# A Helical Minibinder and an Addiction Module Antitoxin

Target, an addiction module antitoxin from Gammaproteobacteria: MIVRYSDAFKRQLKRLSRRYRRIRSDVQPLLDQLCDGATPGDRIQVRGHVLYKVRVKNSDATRGKSGGYRIIYYLQTESERLLVAIYSKSDQGDIPHEILLEIIEQDD

Starting minibinder, 71 residues: NEQKQYNEMMKKASPRGRRKQYTRDDVALEAWLKINELSSRVKSKKAKAAIKKAVKKEAAKKLKRLLAKVQ

Modelled complex:
Amino acid sequence: MIVRYSDAFKRQLKRLSRRYRRIRSDVQPLLDQLCDGATPGDRIQVRGHVLYKVRVKNSDATRGKSGGYRIIYYLQTESERLLVAIYSKSDQGDIPHEILLEIIEQDD
Amino acid sequence: NEQKQYNEMMKKASPRGRRKQYTRDDVALEAWLKINELSSRVKSKKAKAAIKKAVKKEAAKKLKRLLAKVQ
């Protein structure tokens, strides 16, 4: 299973990594699951596109798992997954659907 | 050669502000992303191990160039 990363995801990840030092180890299990073909998380529908939103622990967060990461990914093809966005719940609320669509369209 | 490359990096990084800084953490993150992206394209454990080894070798070279700034 091919796992791809949008430019938006990479920028968000880099910004978070400067604040949260364990972000790579916190996120690694999700990447392994996606590579194995699993689709964890809750389905969300955005103008006919089906995305997934998954909660990932943030071991550096002072509020525990309730302040964890949210990761949004898209089943781009039968064999490809696209990481669309990552954010910390303690830093911001949900990403607007219009922004999610823009990210998917810019990354192909 | 590492010193010249490092000096060029510092000149480019200084005027761009804090978000454009290139650090040891950036090297580690870039390597981690590259390993995960490339490894997802192959099935063989041997190929995955080769990818990890190659990317870590490149990251070590980048880190050496950064640390060569110890002036």
């Amino acid at each position: 299973m091919i796992v791809r990363y949008s430019d938006a995801f990479k920028r968000q990840l880099k910004r978070l990594s400067r604040r949260y030092r364990r972000i790579r180890s916190d996120v690694q299990p999700l990447l392994d699951q996606l590579c194995d073909g699993a689709t964890p998380g809750d389905r969300i529908q955005v103008r006919g596109h089906v995305l997934y939103k998954v909660r990932v622990k943030n071991s550096d967060a002072t509020r525990g798992k309730s302040g964890g990461y949210r990761i949004i990914y898209y089943l781009q093809t039968e064999s490809e997954r696209l990481l669309v966005a990552i954010y910390s719940k303690s830093d911001q609320g949900d990403i607007p659907h219009e922004i999610l669509l823009e990210i998917i369209e810019q990354d192909d | 050669n590492e010193q010249k490359q490092y000096n060029e990096m510092m000149k480019k990084a200084s005027p761009r502000g804090r978000r454009k800084q290139y650090t040891r953490d950036d090297v580690a993150l870039e390597a981690w992303l590259k390993i995960n992206e490339l490894s997802s394209r192959v099935k063989s454990k041997k190929a995955k191990a080769a990818i990890k080894k190659a990317v870590k070798k490149e990251a070590a070279k980048k880190l050496k160039r950064l640390l060569a700034k110890v002036q």

The site combined a target strand (Ile2 to Tyr5) with helical surfaces bearing nonpolar Leu13, Val27 and Leu31, polar Gln28 and basic Lys14 and Arg18. The binder's second helix lay across it. All structures and binding effects here came from computation, not experiment.

Each mutant was made from and compared with the template, the best design up to that point. Edited positions belong to the binder.

## The ends of the binding helix

R41M left predicted affinity essentially unchanged. Arg41 had touched target Ile2 while lying near the like charge of target Arg4. Methionine kept the contact and removed the charge, so any repulsion was apparently minor. The template kept arginine.

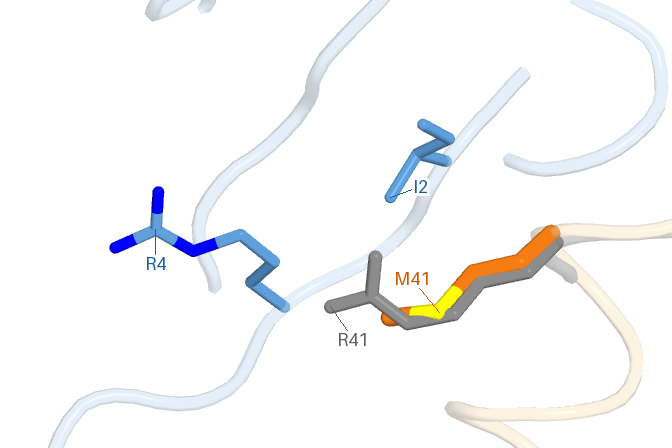
R41M beside target Ile2 and Arg4, with the old side chain gray, the new one orange and target residues blue. Each close-up shows one of several predicted models, with close polar atoms joined by dashes; only those that persist from model to model count as bonds in the text.

With T23E, computed binding went up sharply, and this mutant became the template. Neither threonine nor glutamate touched the target steadily, but the pose shifted: Gln3, in the binder's first helix, now met target Arg21 and hydrogen-bonded to the backbone of Arg19 and Arg21. An added negative charge may suit this basic region, though the effect seemed indirect.

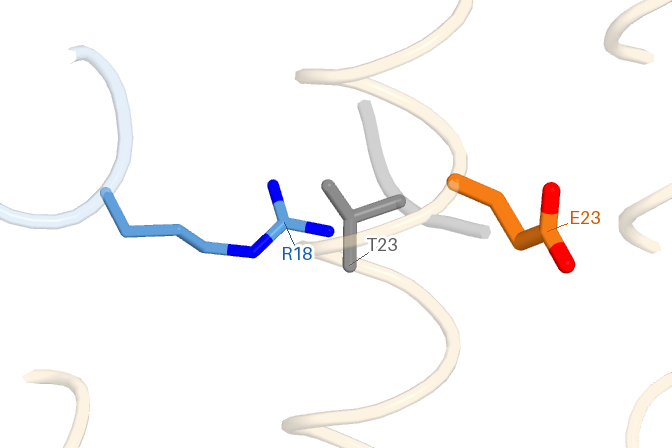
T23E with target Arg18.

Y22L made no appreciable difference to the modelled interaction. Leucine rested against target Arg18 as tyrosine had, suggesting that this contact did not require an aromatic ring. Tyr22 stayed.

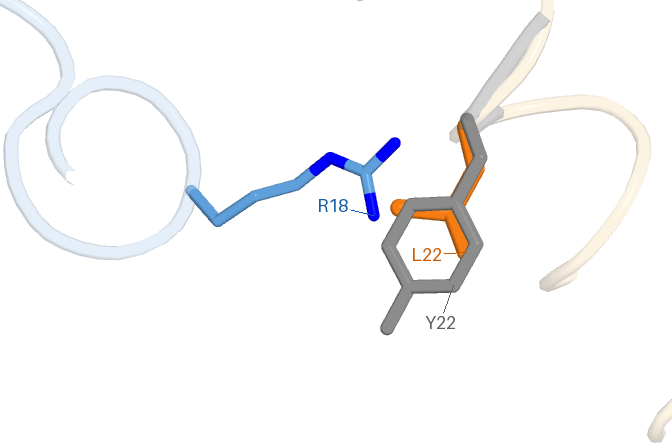
Y22L with target Arg18.

## The central face and its borders

After L33R, predicted affinity fell steeply. Leu33 had lain against target Tyr5 and Leu13, whereas the mutant could not be placed reliably. Arginine probably brought charge into a nonpolar patch bordered by lysines.

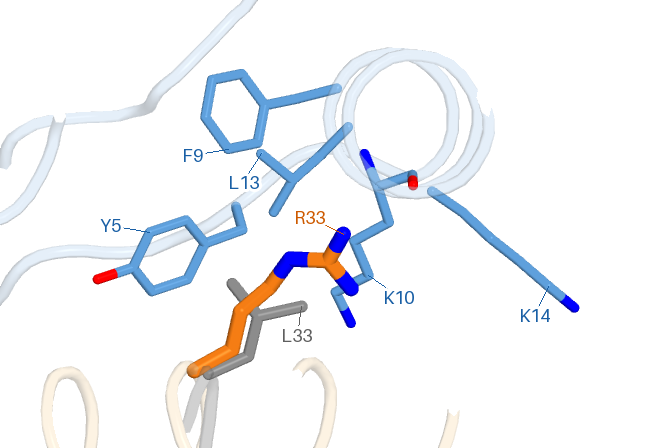
L33R overlaid on the template's pose, near target Tyr5, Leu13 and Lys14.

The modelled interface deteriorated severely with D26W, W32S and N36Q, leaving no dependable pose. Asp26 had formed salt bridges with target Lys14 and Arg18. Trp32 had covered Leu13, Arg24, Val27 and Leu31, and both it and Asn36 had hydrogen-bonded to target Gln28. Losing the acid or the broad ring could have been costly, but the edits were not separated.

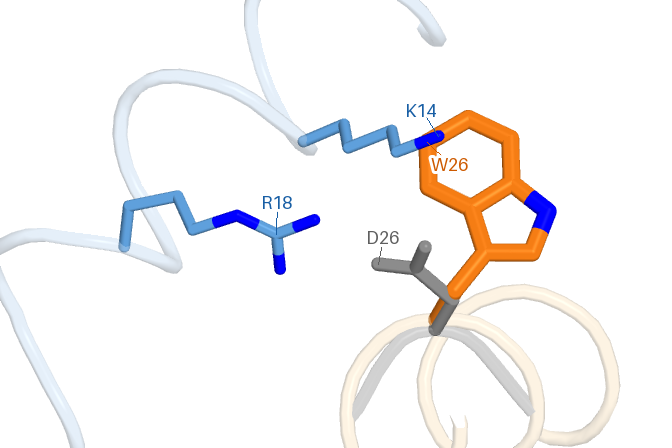
D26W overlaid on the template's pose, with target Lys14 and Arg18.

E2D, L29Y and N36Q together lowered predicted affinity. Position 2 only grazed the target before and after. Tyr29 kept leucine's contacts with target Leu13 and Lys14 and added backbone hydrogen bonds, but left Arg24. Gln36 still bonded to Gln28, while trading Leu31 for Tyr5. Despite new salt bridges elsewhere, binder Asp26 lost its bridge to Lys14 and binder Leu33 lost Leu13. The larger side chains may have disturbed their neighbours' fit.

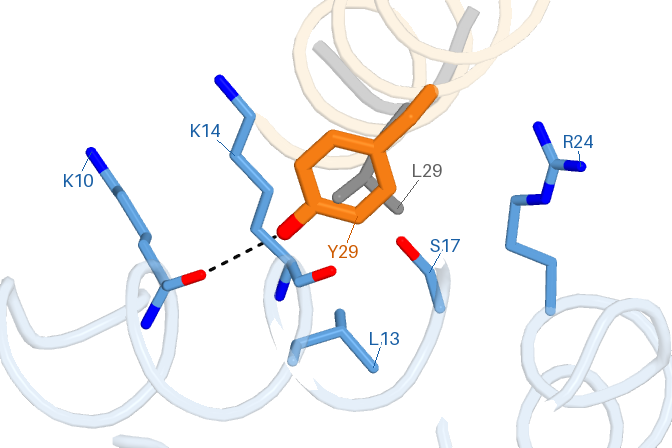
L29Y among target Lys10, Leu13, Lys14, Ser17 and Arg24.

Computed binding dropped far below the template's with D26M, E37F and S40E, and the binder's placement became uncertain. The edits removed Asp26's charge, put a ring where Glu37 had met target Tyr5, and replaced Ser40, which had hydrogen-bonded to the backbone of target Val3. Lost charge pairing or crowding at the strand could each have contributed.

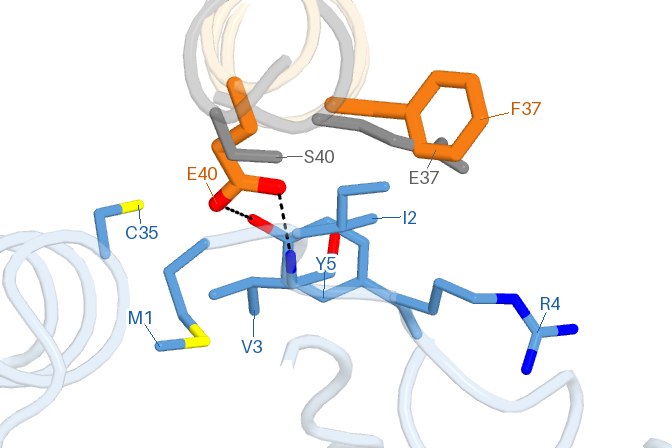
S40E and E37F near the target strand from Ile2 to Tyr5.

The modelled interaction grew stronger with D25N, L33M and E37S, and all three entered the template. Asn25 gave up aspartate's salt bridge to target Arg21. Met33 kept leucine's contacts with Tyr5 and Leu13, reached Lys10 and gained a backbone hydrogen bond with Tyr5. Ser37 stayed against Tyr5 and bonded to the backbone of Val3. Binder Tyr6 also gained a bond to the backbone of target Arg18, although Trp32 lost Leu13. A closer fit to the strand was a plausible cause, but no single edit could be credited.

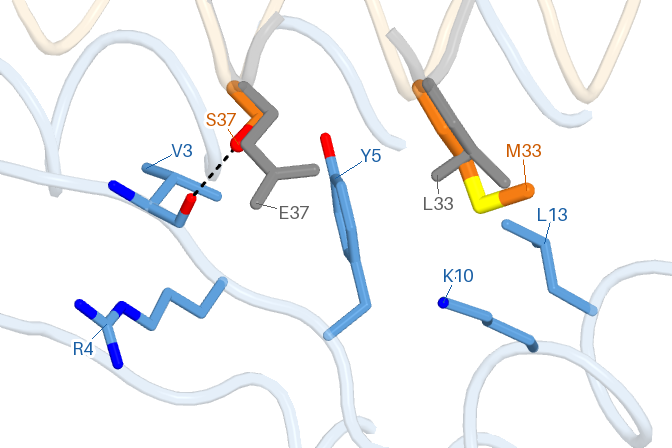
L33M and E37S with target Val3, Tyr5, Lys10 and Leu13.

## The basic patch and neighbouring contacts

D26E sent predicted affinity sharply down. Aspartate had bridged both target Lys14 and Arg18, while glutamate held only Lys14. Farther along the helix, Trp32 and Ser37 lost contacts with target Gln28 and Tyr5, respectively. The charge was the same, so the extra methylene presumably spoiled the geometry.

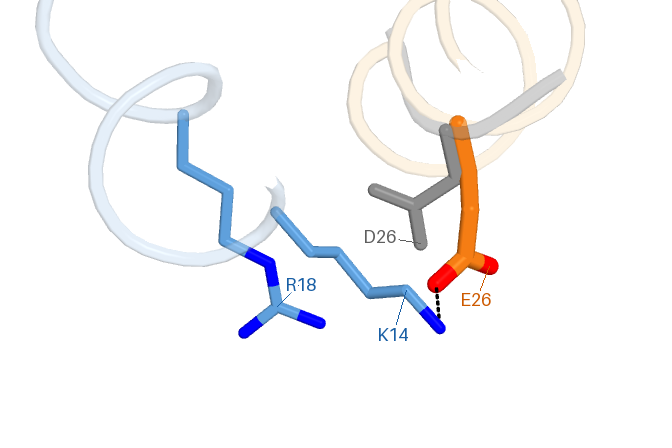
D26E with target Lys14 and Arg18.

Predicted affinity was lower with Y22T. Threonine still touched target Arg18, but binder Tyr6 lost its bond to that residue's backbone and Asp26 its bridge to Lys14, despite new polar contacts elsewhere. Since leucine had been tolerated in an earlier template, threonine may have been too small or too poorly suited to a helix.

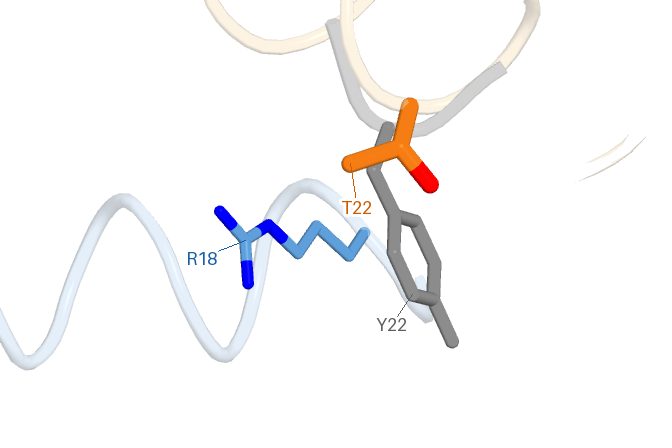
Y22T with target Arg18.

Combining Y22R, L29Y and S40G made the modelled interaction much weaker. Arg22 stayed against target Arg18, pairing like charges. Tyr29 lost Lys14 and reached target Ile23. Gly40 exchanged serine's hold on Ile2 and Val3 for a backbone hydrogen bond with Met1. The Asp26 bridge to Lys14 also disappeared. With changes all along the helix, the cause could not be localized.

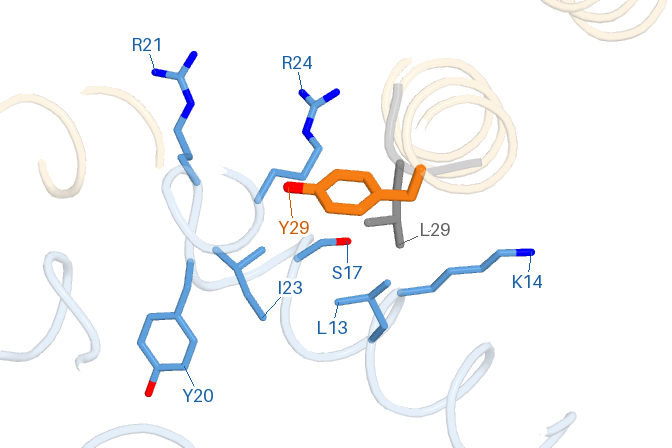
L29Y near target Leu13, Ser17, Ile23 and Arg24.

Computed binding went down heavily with N25E, D26E and N36S. Glu25 restored a salt bridge to target Arg21, but Glu26 lost both of aspartate's bridges and merely brushed Lys14. Ser36 bonded to Tyr5 instead of holding Gln28 and Leu31. D26E alone had caused a large predicted loss and may have accounted for much of this one.

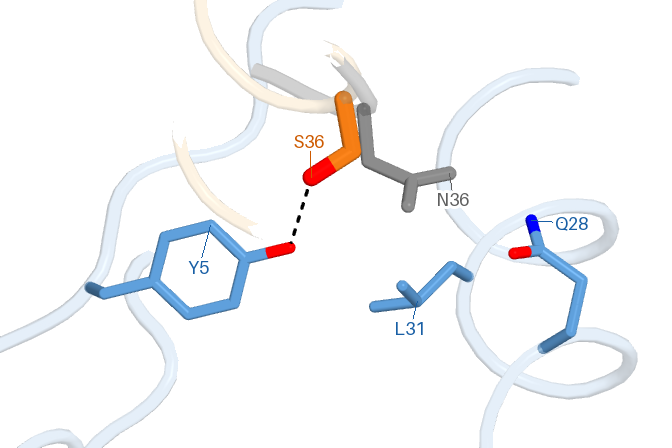
N36S with target Tyr5, Gln28 and Leu31.

## The nonpolar surface and the strand edge

L29K brought a large fall in predicted affinity. Leu29 had nestled among target Leu13, Lys14, Ser17 and Arg24, and with lysine no credible arrangement emerged. Leucine can lie against the hydrocarbon stems of basic side chains, whereas lysine probably met repulsion from their tips.

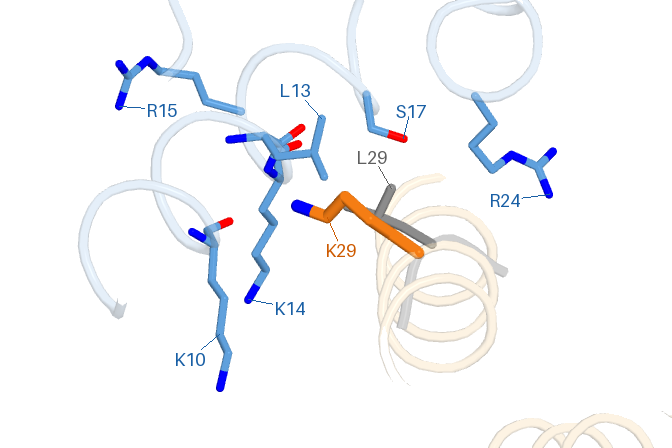
L29K overlaid on the template's pose, near target Leu13, Lys14, Ser17 and Arg24.

With Y6F, W32D and N36M, the modelled interface deteriorated badly and the pose was unresolved. Phe6 lacked the hydroxyl likely responsible for Tyr6's bond to target Arg18. Asp32 put a small charged group where tryptophan had covered Val27 and Leu31, and Met36 lacked asparagine's amide for bonding to Gln28. Their separate costs remained unknown.

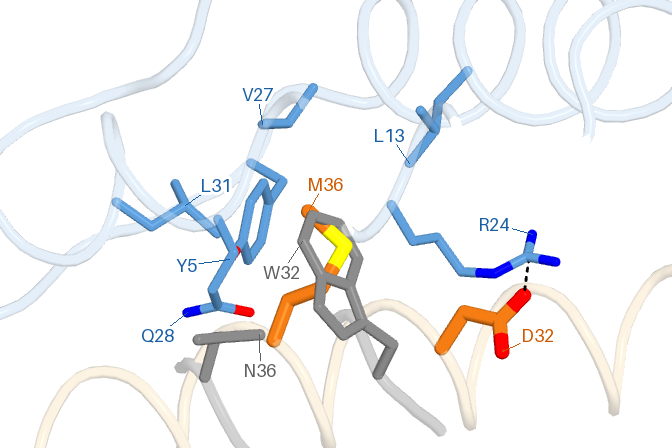
N36M and W32D near target Val27, Gln28 and Leu31.

Y22E, N36H and S40L gave a much lower predicted affinity. Glu22 added a salt bridge to target Arg18. His36 bonded to Tyr5 instead of Gln28, and Leu40 reached Cys35 but lost serine's bond to Val3. Binder Met33 lost Leu13 and its bond with Tyr5, and Asp26 its bridge to Lys14. Added bulk near the strand may have displaced the helix.

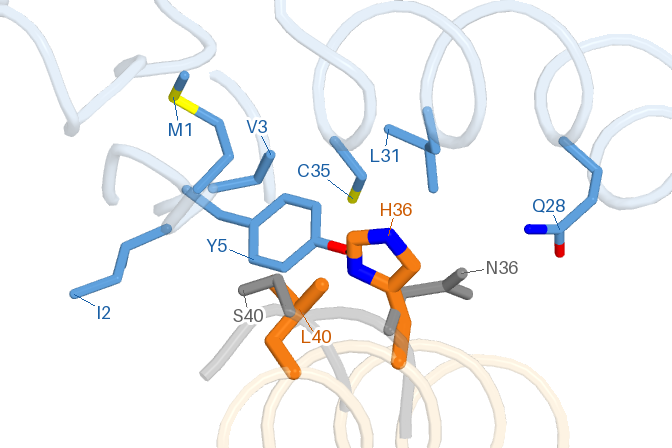
N36H and S40L with target Val3, Tyr5, Gln28, Leu31 and Cys35.

## The first helix

N7Y weakened the modelled interaction. Asn7 had only skimmed target Arg19, and tyrosine made no lasting contact, so local contacts offered little explanation. Elsewhere, new polar contacts appeared, but binder Asp26 again lost its bridge to target Lys14.

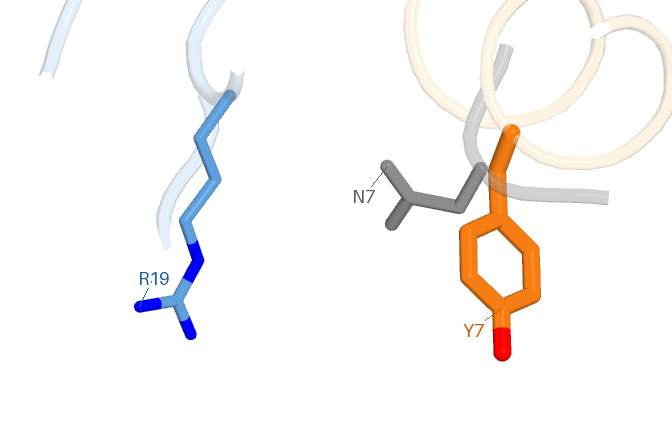
N7Y with target Arg19.

## The interface as a whole

The best design carried T23E, D25N, L33M and E37S. Its predicted affinity was far higher than the starting design's, and its interface was modelled with confidence.

Best design: NEQKQYNEMMKKASPRGRRKQYERNDVALEAWMKINSLSSRVKSKKAKAAIKKAVKKEAAKKLKRLLAKVQ

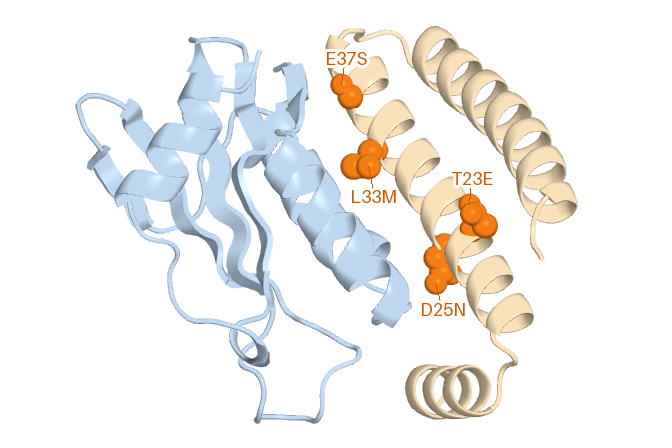
The final complex, with the target pale blue, the binder pale orange and side chains changed from the start as orange spheres.

The predictions favored uncharged, nonpolar side chains at the binder's centre: leucine at 29 and methionine or leucine at 33, both against target Leu13. At the basic patch they favored aspartate at 26, bridging Lys14 and Arg18, with tyrosine or leucine at 22. Glutamate at 23 helped without a steady contact, while binder Gln3 and Tyr6 held the target backbone nearby.

Trp32 and Asn36 covered target Leu31 and bonded to Gln28, and small serines at 37 and 40 bonded to the backbone of Val3. These preferences were less certain, because those positions changed only in combinations.

The predictions argued against positive charge at 29 or 33, a longer acid at 26, threonine at 22 and tyrosine at 7. New salt bridges were no assurance of better computed binding when established contacts were lost.